# Editing a minibinder against a bacterial PAS domain-containing protein

The target is a PAS domain-containing protein from bacteria, and the sequence used may be just one domain of it.

Target sequence: MADDHEADRIRAQARHLLRDGTIGNTLVATSGHIDAPIAVRAPDGRLHSWFVPVTVGNQLAGFFQFQREGTYMRFSSFARRPGELAGCPAAADWLDPDRIRTHAEVRRRSDETSGTPFLTYDRTPDRLVWAVPLTDAHGGVRLVFVVGETVYAPPPEGTYD

The binding site combines strands, including target residues 73 to 77, with loops around target T22, R80 and D126. The binder is an 89-residue miniprotein.

Starting binder: MIDKKTVKLDEKHAADIIVDSDIGKVFVKIYDPDKPDKKLFVLDIILKGDATVSILSPKKLTKDEEEIIDKAFDIAEKYGREVVERRRR

Predicted starting complex, target first:
Amino acid sequence: MADDHEADRIRAQARHLLRDGTIGNTLVATSGHIDAPIAVRAPDGRLHSWFVPVTVGNQLAGFFQFQREGTYMRFSSFARRPGELAGCPAAADWLDPDRIRTHAEVRRRSDETSGTPFLTYDRTPDRLVWAVPLTDAHGGVRLVFVVGETVYAPPPEGTYD
Amino acid sequence: MIDKKTVKLDEKHAADIIVDSDIGKVFVKIYDPDKPDKKLFVLDIILKGDATVSILSPKKLTKDEEEIIDKAFDIAEKYGREVVERRRR
Repeated sequence: MADDHEADRIRAQARHLLRDGTIGNTLVATSGHIDAPIAVRAPDGRLHSWFVPVTVGNQLAGFFQFQREGTYMRFSSFARRPGELAGCPAAADWLDPDRIRTHAEVRRRSDETSGTPFLTYDRTPDRLVWAVPLTDAHGGVRLVFVVGETVYAPPPEGTYD
Repeated sequence: MIDKKTVKLDEKHAADIIVDSDIGKVFVKIYDPDKPDKKLFVLDIILKGDATVSILSPKKLTKDEEEIIDKAFDIAEKYGREVVERRRR
């Protein structure tokens, strides 16, 4: 978990990159609001990076990713097309843990309890997903992945690149 | 089921398109054909629910880069939807 000073540095760097027009599209650069960093966990559970949301109104327009030490990694857009905000998801679908857990219910068995969602990636750090742990009556834990309204079981080793 | 397609976008850009029809996701790697190991852009497209993530390099996005990404997105979405529909048997 980033302490207050690290979070402030990360947000300040993100705002600088947007303000300069160095990163993102023009609309995001001029209208984006930088939200608090969220930890991204590698599949082994270790802190991998920081996800820093950029919102415009109620829409999640994009995000920064920073290395765990605070170095800029990349900016990514949620726009359906680059340079547009049309089609950006509602910010709550990516930021509200209750909404994320509600989506995961489609795959929850009756003897399972859903846990706190956490941000991770699906095989490559380029593919961020929310993971919702489901604990069965025997204490066994499995994950389901949530991206927007899409819910799926983590794939076995994939063939992505 | 995983389905793959490579398309040439222009002389300096190609796209490897990977469709996972079981989950309705399309992953796109955009690269220079002369330097295929170095990805220029990545798209992570979710066909269900209309959520879309473009993954960009840390540099300014030029107008030409916007056009290439837009072209790759259109091709990848169309291919992805065709694959998903074909595999729904």

All structures and outcomes here are model predictions, untested by experiment. Each design edits the template, meaning the best binder so far, and is compared with it. Edits carry forward only when a design becomes the new template.

## F27H and L61S

Before I order F27H with L61S, tell me: does the pair hurt binding?

Result: Yes, predicted binding suffers. Binder F27, on strand 3, rests against target D126 and R127, while binder loop residue L61 only grazes target P82. The edited binder cannot be placed with confidence, so its contacts are unknown. Both edits remove hydrophobic surface, and either could be responsible.

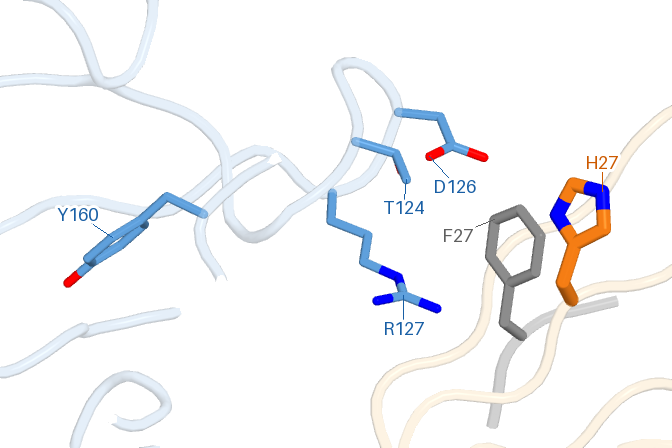
F27H near target T124, D126, R127 and Y160, with the old side chain gray, the new one orange and target residues blue. The close-ups each come from a single predicted structure, whose polar contacts are dashed; the discussion ignores those that don't recur across predictions.

## K25R and L56F

What is the expected binding outcome of K25R with L56F?

Result: Probably unchanged binding. On strand 3, binder K25 sits near the like charge of target R127; arginine instead hydrogen-bonds to the target's L128 backbone and touches V147. On strand 5, phenylalanine turns a glancing contact with target R74 into closer packing. These additions bring no evident advantage.

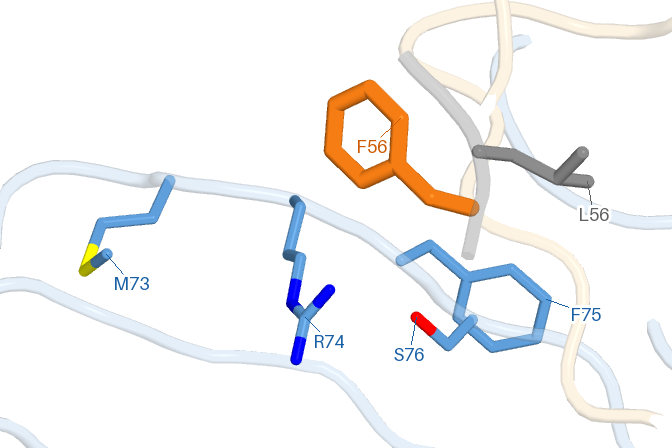
L56F beside target M73, R74, F75 and S76.

## D20E and F73W

Quick check on D20E with F73W: gain, loss, or wash?

Result: A large predicted gain. Binder D20, on strand 2, hardly reaches target R123, whereas the longer glutamate forms salt bridges with target R123 and R127. On helix 1, tryptophan lies against target R80 as phenylalanine did, offering a broader ring. Either edit could contribute, and both enter the new template.

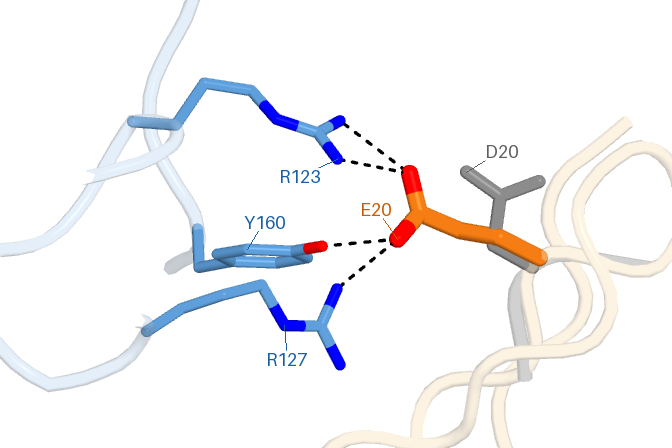
D20E with target R123, R127 and Y160.

## I18L and K39N

Is I18L with K39N harmful or helpful to the complex?

Result: Neither; the prediction is roughly neutral. Binder I18, on strand 2, packs against target Y160, which leucine only brushes. In a binder loop, asparagine gives up K39's salt bridge to target D126. The template seems able to tolerate both changes.

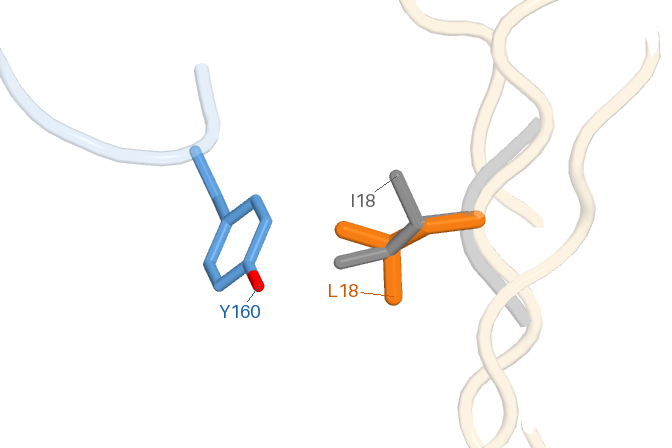
I18L next to target Y160.

## F27Y

Is F27Y favourable or unfavourable for binding?

Result: Strongly favourable in the prediction. Binder F27 lies against target T124, D126, R127 and Y160. Tyrosine keeps the packing on D126 and Y160 and adds a hydrogen bond to D126. Its hydroxyl probably explains the gain, giving the acid a partner while preserving the ring. Y27 joins E20 and W73 in the template.

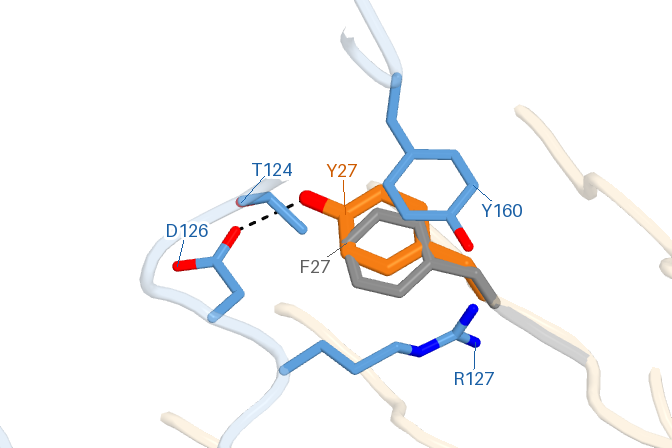
F27Y among target T124, D126, R127 and Y160.

## D44W and S54L

Before D44W with S54L goes on the order sheet, does it hurt binding?

Result: Yes, predicted binding suffers badly. On strand 4, binder D44 trades its salt bridge with target R127 for tryptophan packing on target R127, L128, V129 and V147. On strand 5, S54 trades its hydrogen bond to target S76 for leucine packing on target F63 and S76 through F78. The extra hydrophobic contact apparently cannot replace the polar pairings, though the edits' separate costs are unknown.

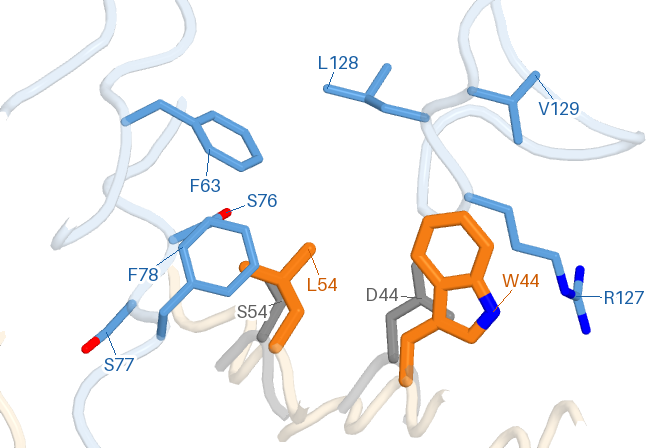
S54L and D44W with target F63, S76, S77, F78, R127, L128 and V129.

## E20M and D44E

What binding outcome is expected from E20M with D44E?

Result: Probably much weaker binding. Binder E20 pairs with target R123 and R127 and hydrogen-bonds to Y160, while binder D44 also pairs with R127. The edited design yields no reliable arrangement on the target. Methionine removes a charge and glutamate lengthens the other acid; either might upset this cluster.

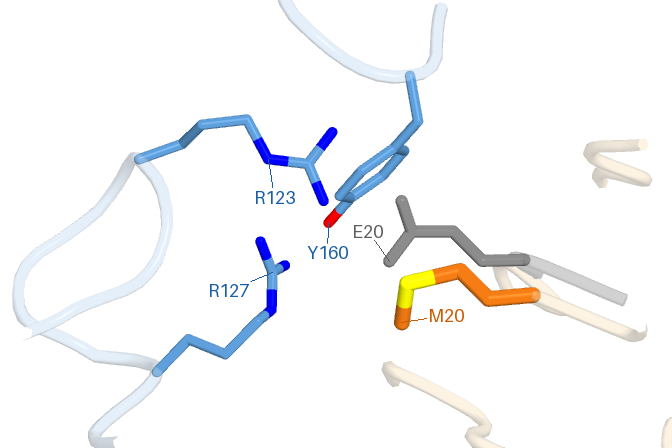
E20M near target R123, R127 and Y160.

## E20D

Is E20D a gain, a loss, or a wash?

Result: A predicted wash. The shorter acid keeps the salt bridge to target R123 but loses its links to R127 and Y160. Charge may matter more than reach here. This also hints that F73W contributed to the earlier paired gain, although the template has since acquired Y27.

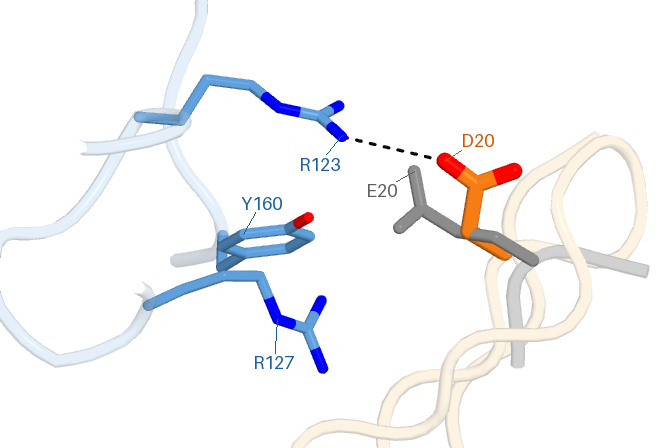
E20D with target R123, R127 and Y160.

## S54N and K59W

Does S54N with K59W harm or help the complex?

Result: It is predicted to harm it. Asparagine keeps binder S54's hydrogen bond to target S76 and adds one to R74, but loses contact with F78. Binder loop residue 59 stays marginal, skimming target F75 as lysine and T22 as tryptophan. Binder L56 also comes away from target R74. The contacts offer no clear cause.

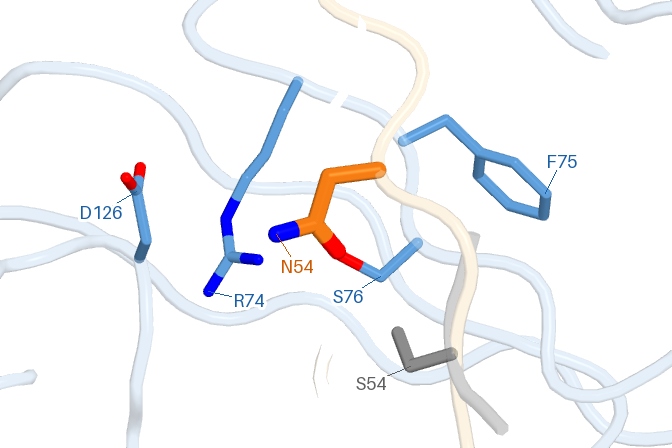
S54N near target R74, F75, S76 and D126, with the old binder overlaid on the new pose.

## Y27F and W73F

Are Y27F and W73F together favourable or unfavourable for binding?

Result: Unfavourable, by prediction. Phenylalanine at binder position 27 still lies against target D126 but cannot hydrogen-bond to it, and loses contact with Y160. The smaller ring at binder position 73 still meets target R80. The drop fits the inferred value of the tyrosine hydroxyl, without isolating tryptophan's share.

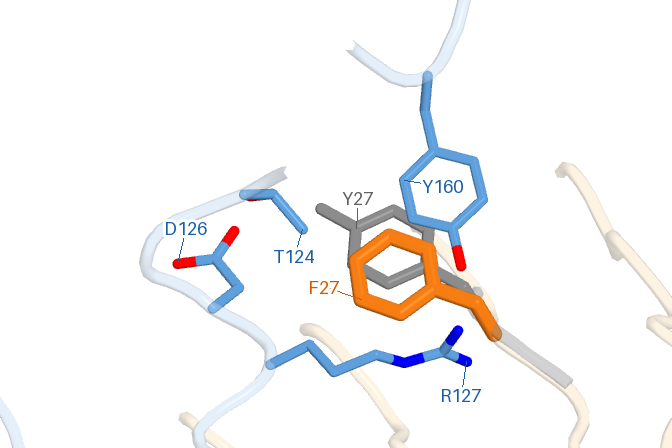
Y27F among target T124, D126, R127 and Y160.

## K39Y

Before I order K39Y, does it hurt binding?

Result: No, it is predicted to be essentially neutral. Binder K39's salt bridge with target D126 disappears, and tyrosine finds no lasting partner. The bridge looks dispensable, perhaps because exposed charges are already well solvated by water.

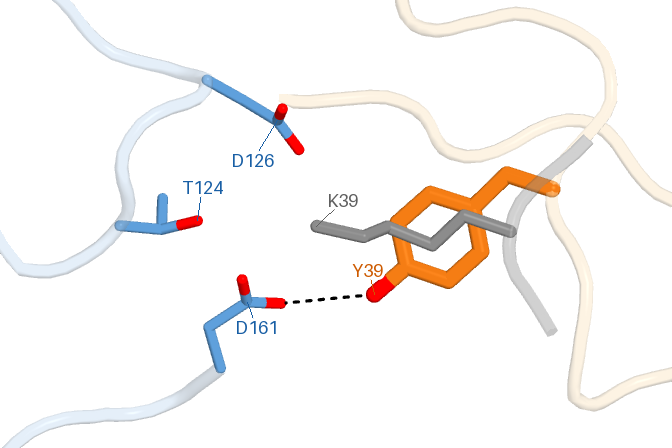
K39Y near target T124, D126 and D161.

## K25Q

What is the expected binding outcome of K25Q?

Result: Probably diminished binding. Binder K25 packs against target R127 and Y152 and hydrogen-bonds to Y152. Glutamine keeps the packing and removes the like-charge pairing, but its hydrogen bond goes to R127 instead. Since arginine was tolerated in an earlier pair, a long, basic side chain may suit this spot despite the neighbouring positive charge.

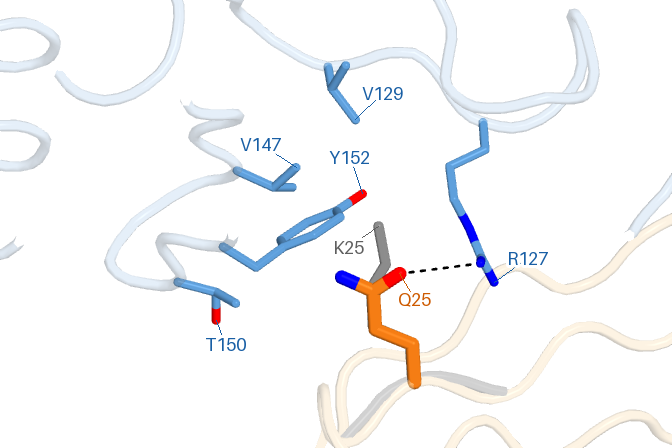
K25Q with target R127, V129, V147, T150 and Y152.

## K39E and V42F

Quick check on K39E with V42F: gain, loss, or wash?

Result: A wash in the model. Glutamate replaces binder K39's salt bridge with a like charge near target D126. On strand 4, phenylalanine rests against D126 as binder V42 did. Tolerance of even a charge reversal suggests that position 39 contributes little.

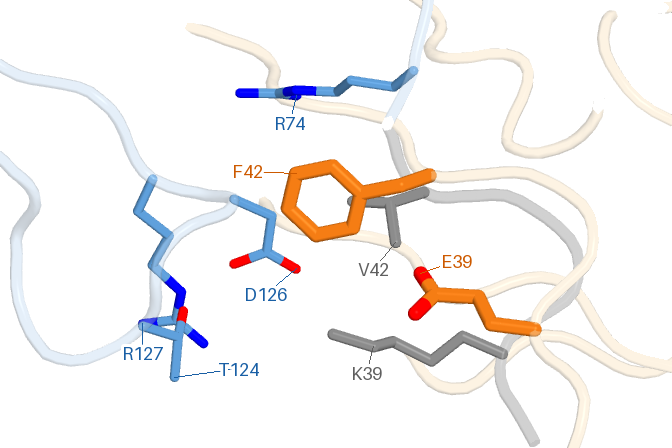
V42F and K39E near target R74, T124, D126 and R127.

## V42N and S54A

Is V42N with S54A harmful or helpful to the complex?

Result: Neither; it is modelled as roughly neutral. Asparagine exchanges binder V42's packing on target D126 for a hydrogen bond. Alanine loses binder S54's hydrogen bond to target S76 and touches R74. That bond appears optional here, so bulk may have mattered in the leucine and asparagine designs at position 54.

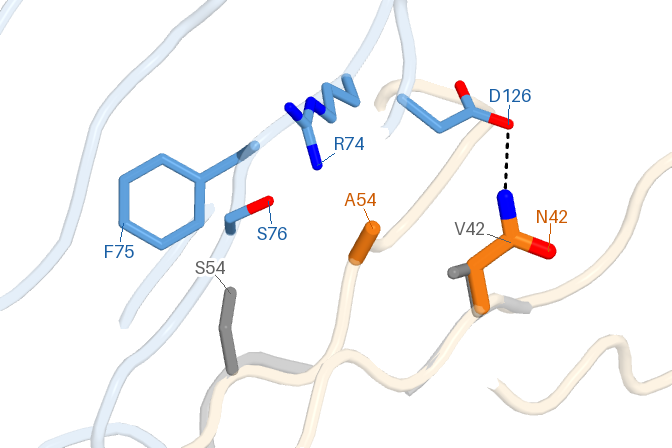
S54A and V42N near target R74, F75, S76 and D126, with the old binder overlaid on the new pose.

## I55F and K60T

Is I55F with K60T favourable or unfavourable for binding?

Result: Neither; the prediction looks neutral. On strand 5, binder I55 pairs backbone to backbone with target S77. With phenylalanine, the pairing moves to target F75, alongside a hydrogen bond to Y72 and packing on target I23 and F75. Binder loop residue 60 goes from packing on target G21 and T22 to hydrogen bonding with their backbones. These arrangements seem comparably useful.

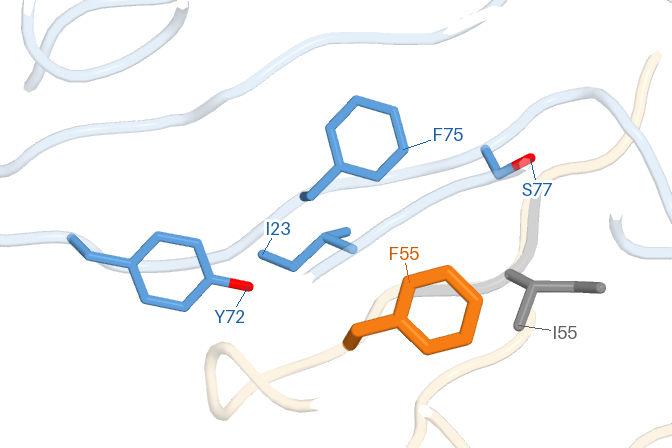
I55F with target I23, Y72, F75 and S77, with the old binder overlaid on the new pose.

## K48I and D70S

Before I order K48I with D70S, does the pair hurt binding?

Result: Yes, computed binding suffers. Binder loop residue K48 just skirts target E149, while isoleucine packs against target V147 and Y152. On helix 1, serine replaces binder D70's salt bridges to target R80 and R81 with a hydrogen bond to the R80 backbone. The binder shifts, and its E20 loses target R123 and R127. Lost charge pairing is a plausible cause, but either edit could drive the shift.

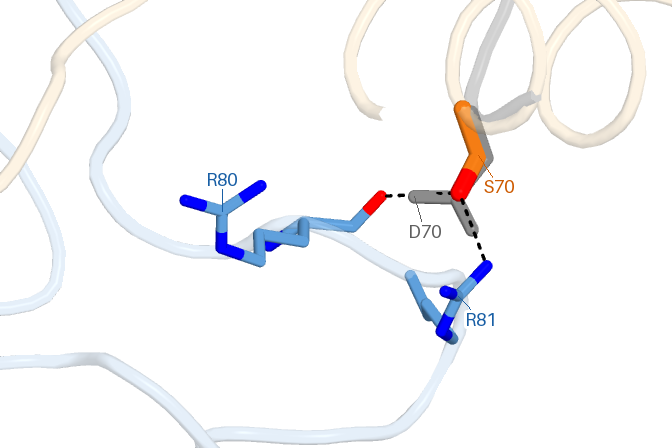
D70S beside target R80 and R81, with the old binder overlaid on the new pose.

## I18A and V42S

What binding outcome is expected from I18A with V42S?

Result: Probably much weaker binding. Alanine loses binder I18's hold on target Y160, and serine scarcely reaches target D126, where binder V42 packed. Binder E20 and K25 also disengage from target R127. Larger replacements were tolerated at both positions, so shrinking them together may leave this patch undersupported.

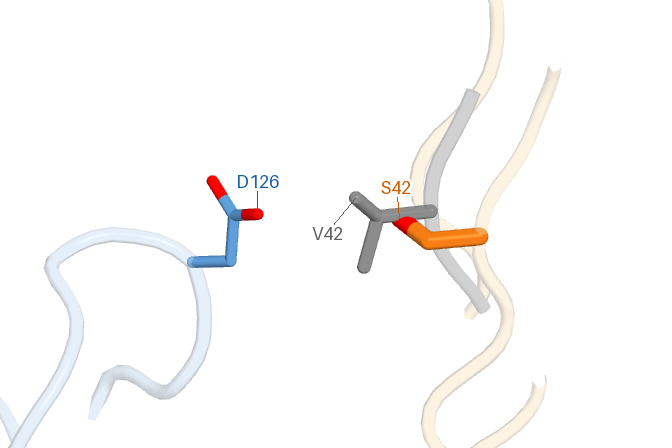
V42S next to target D126.

## T52N and V53I

Is T52N with V53I a gain, a loss, or a wash?

Result: A predicted gain. On strand 5, asparagine keeps binder T52's contact with target F78 and extends it to S76. Binder V53 only grazes target S77 and F78, whereas isoleucine packs against S77 and pairs with its backbone. A snugger strand pairing may explain the benefit, which cannot be assigned to either edit alone. Both enter the template.

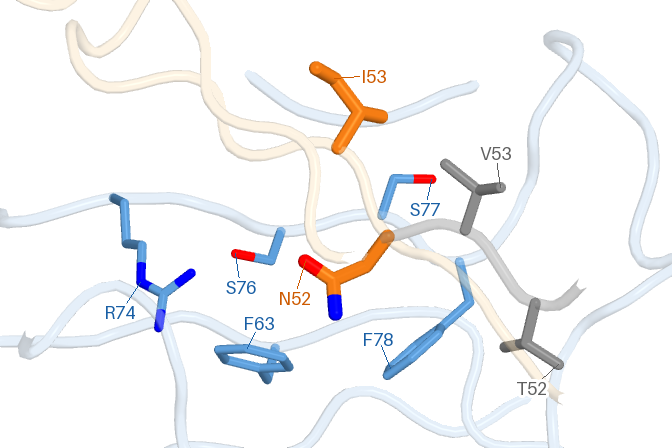
T52N and V53I with target F63, R74, S76, S77 and F78, with the old binder overlaid on the new pose.

## What this target wants from a binder

The best design carries D20E, F27Y, T52N, V53I and F73W. It is predicted to bind far better than the starting binder, with a confidently modelled interface.

Final binder: MIDKKTVKLDEKHAADIIVESDIGKVYVKIYDPDKPDKKLFVLDIILKGDANISILSPKKLTKDEEEIIDKAWDIAEKYGREVVERRRR

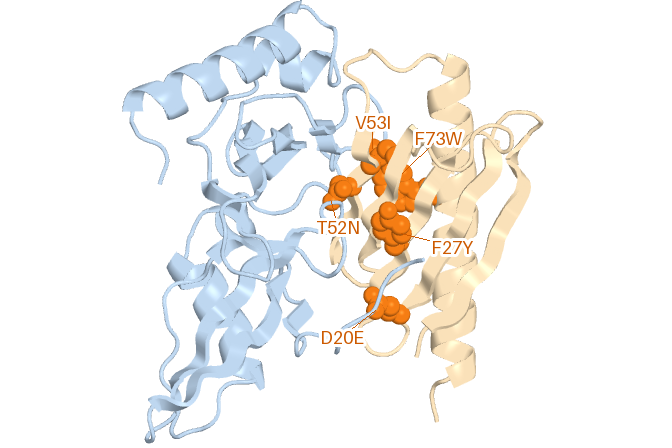
The whole final complex, with the target pale blue, the binder pale orange and side chains that differ from the start as orange spheres.

Around target R123, D126, R127 and Y160, the predictions favour tyrosine at binder position 27, the clearest single-edit gain. They also favour a long, basic residue at 25 and, on evidence partly from paired edits, either acid at 20, aspartate at 44 and some bulk at 18 and 42. Position 39 is permissive.

Along target R74 to F78, they favour backbone pairing through binder positions 53 and 55, with N52 and I53 together and a small side chain at 54. Facing target R80 and R81, they favour keeping the binder's acidic D70 and broad W73 ring, though neither was changed alone.

The predictions argue against removing the acids that face the target's arginines, shrinking binder positions 18 and 42 together, or trading the polar residues at 44 and 54 for bulky hydrophobic ones.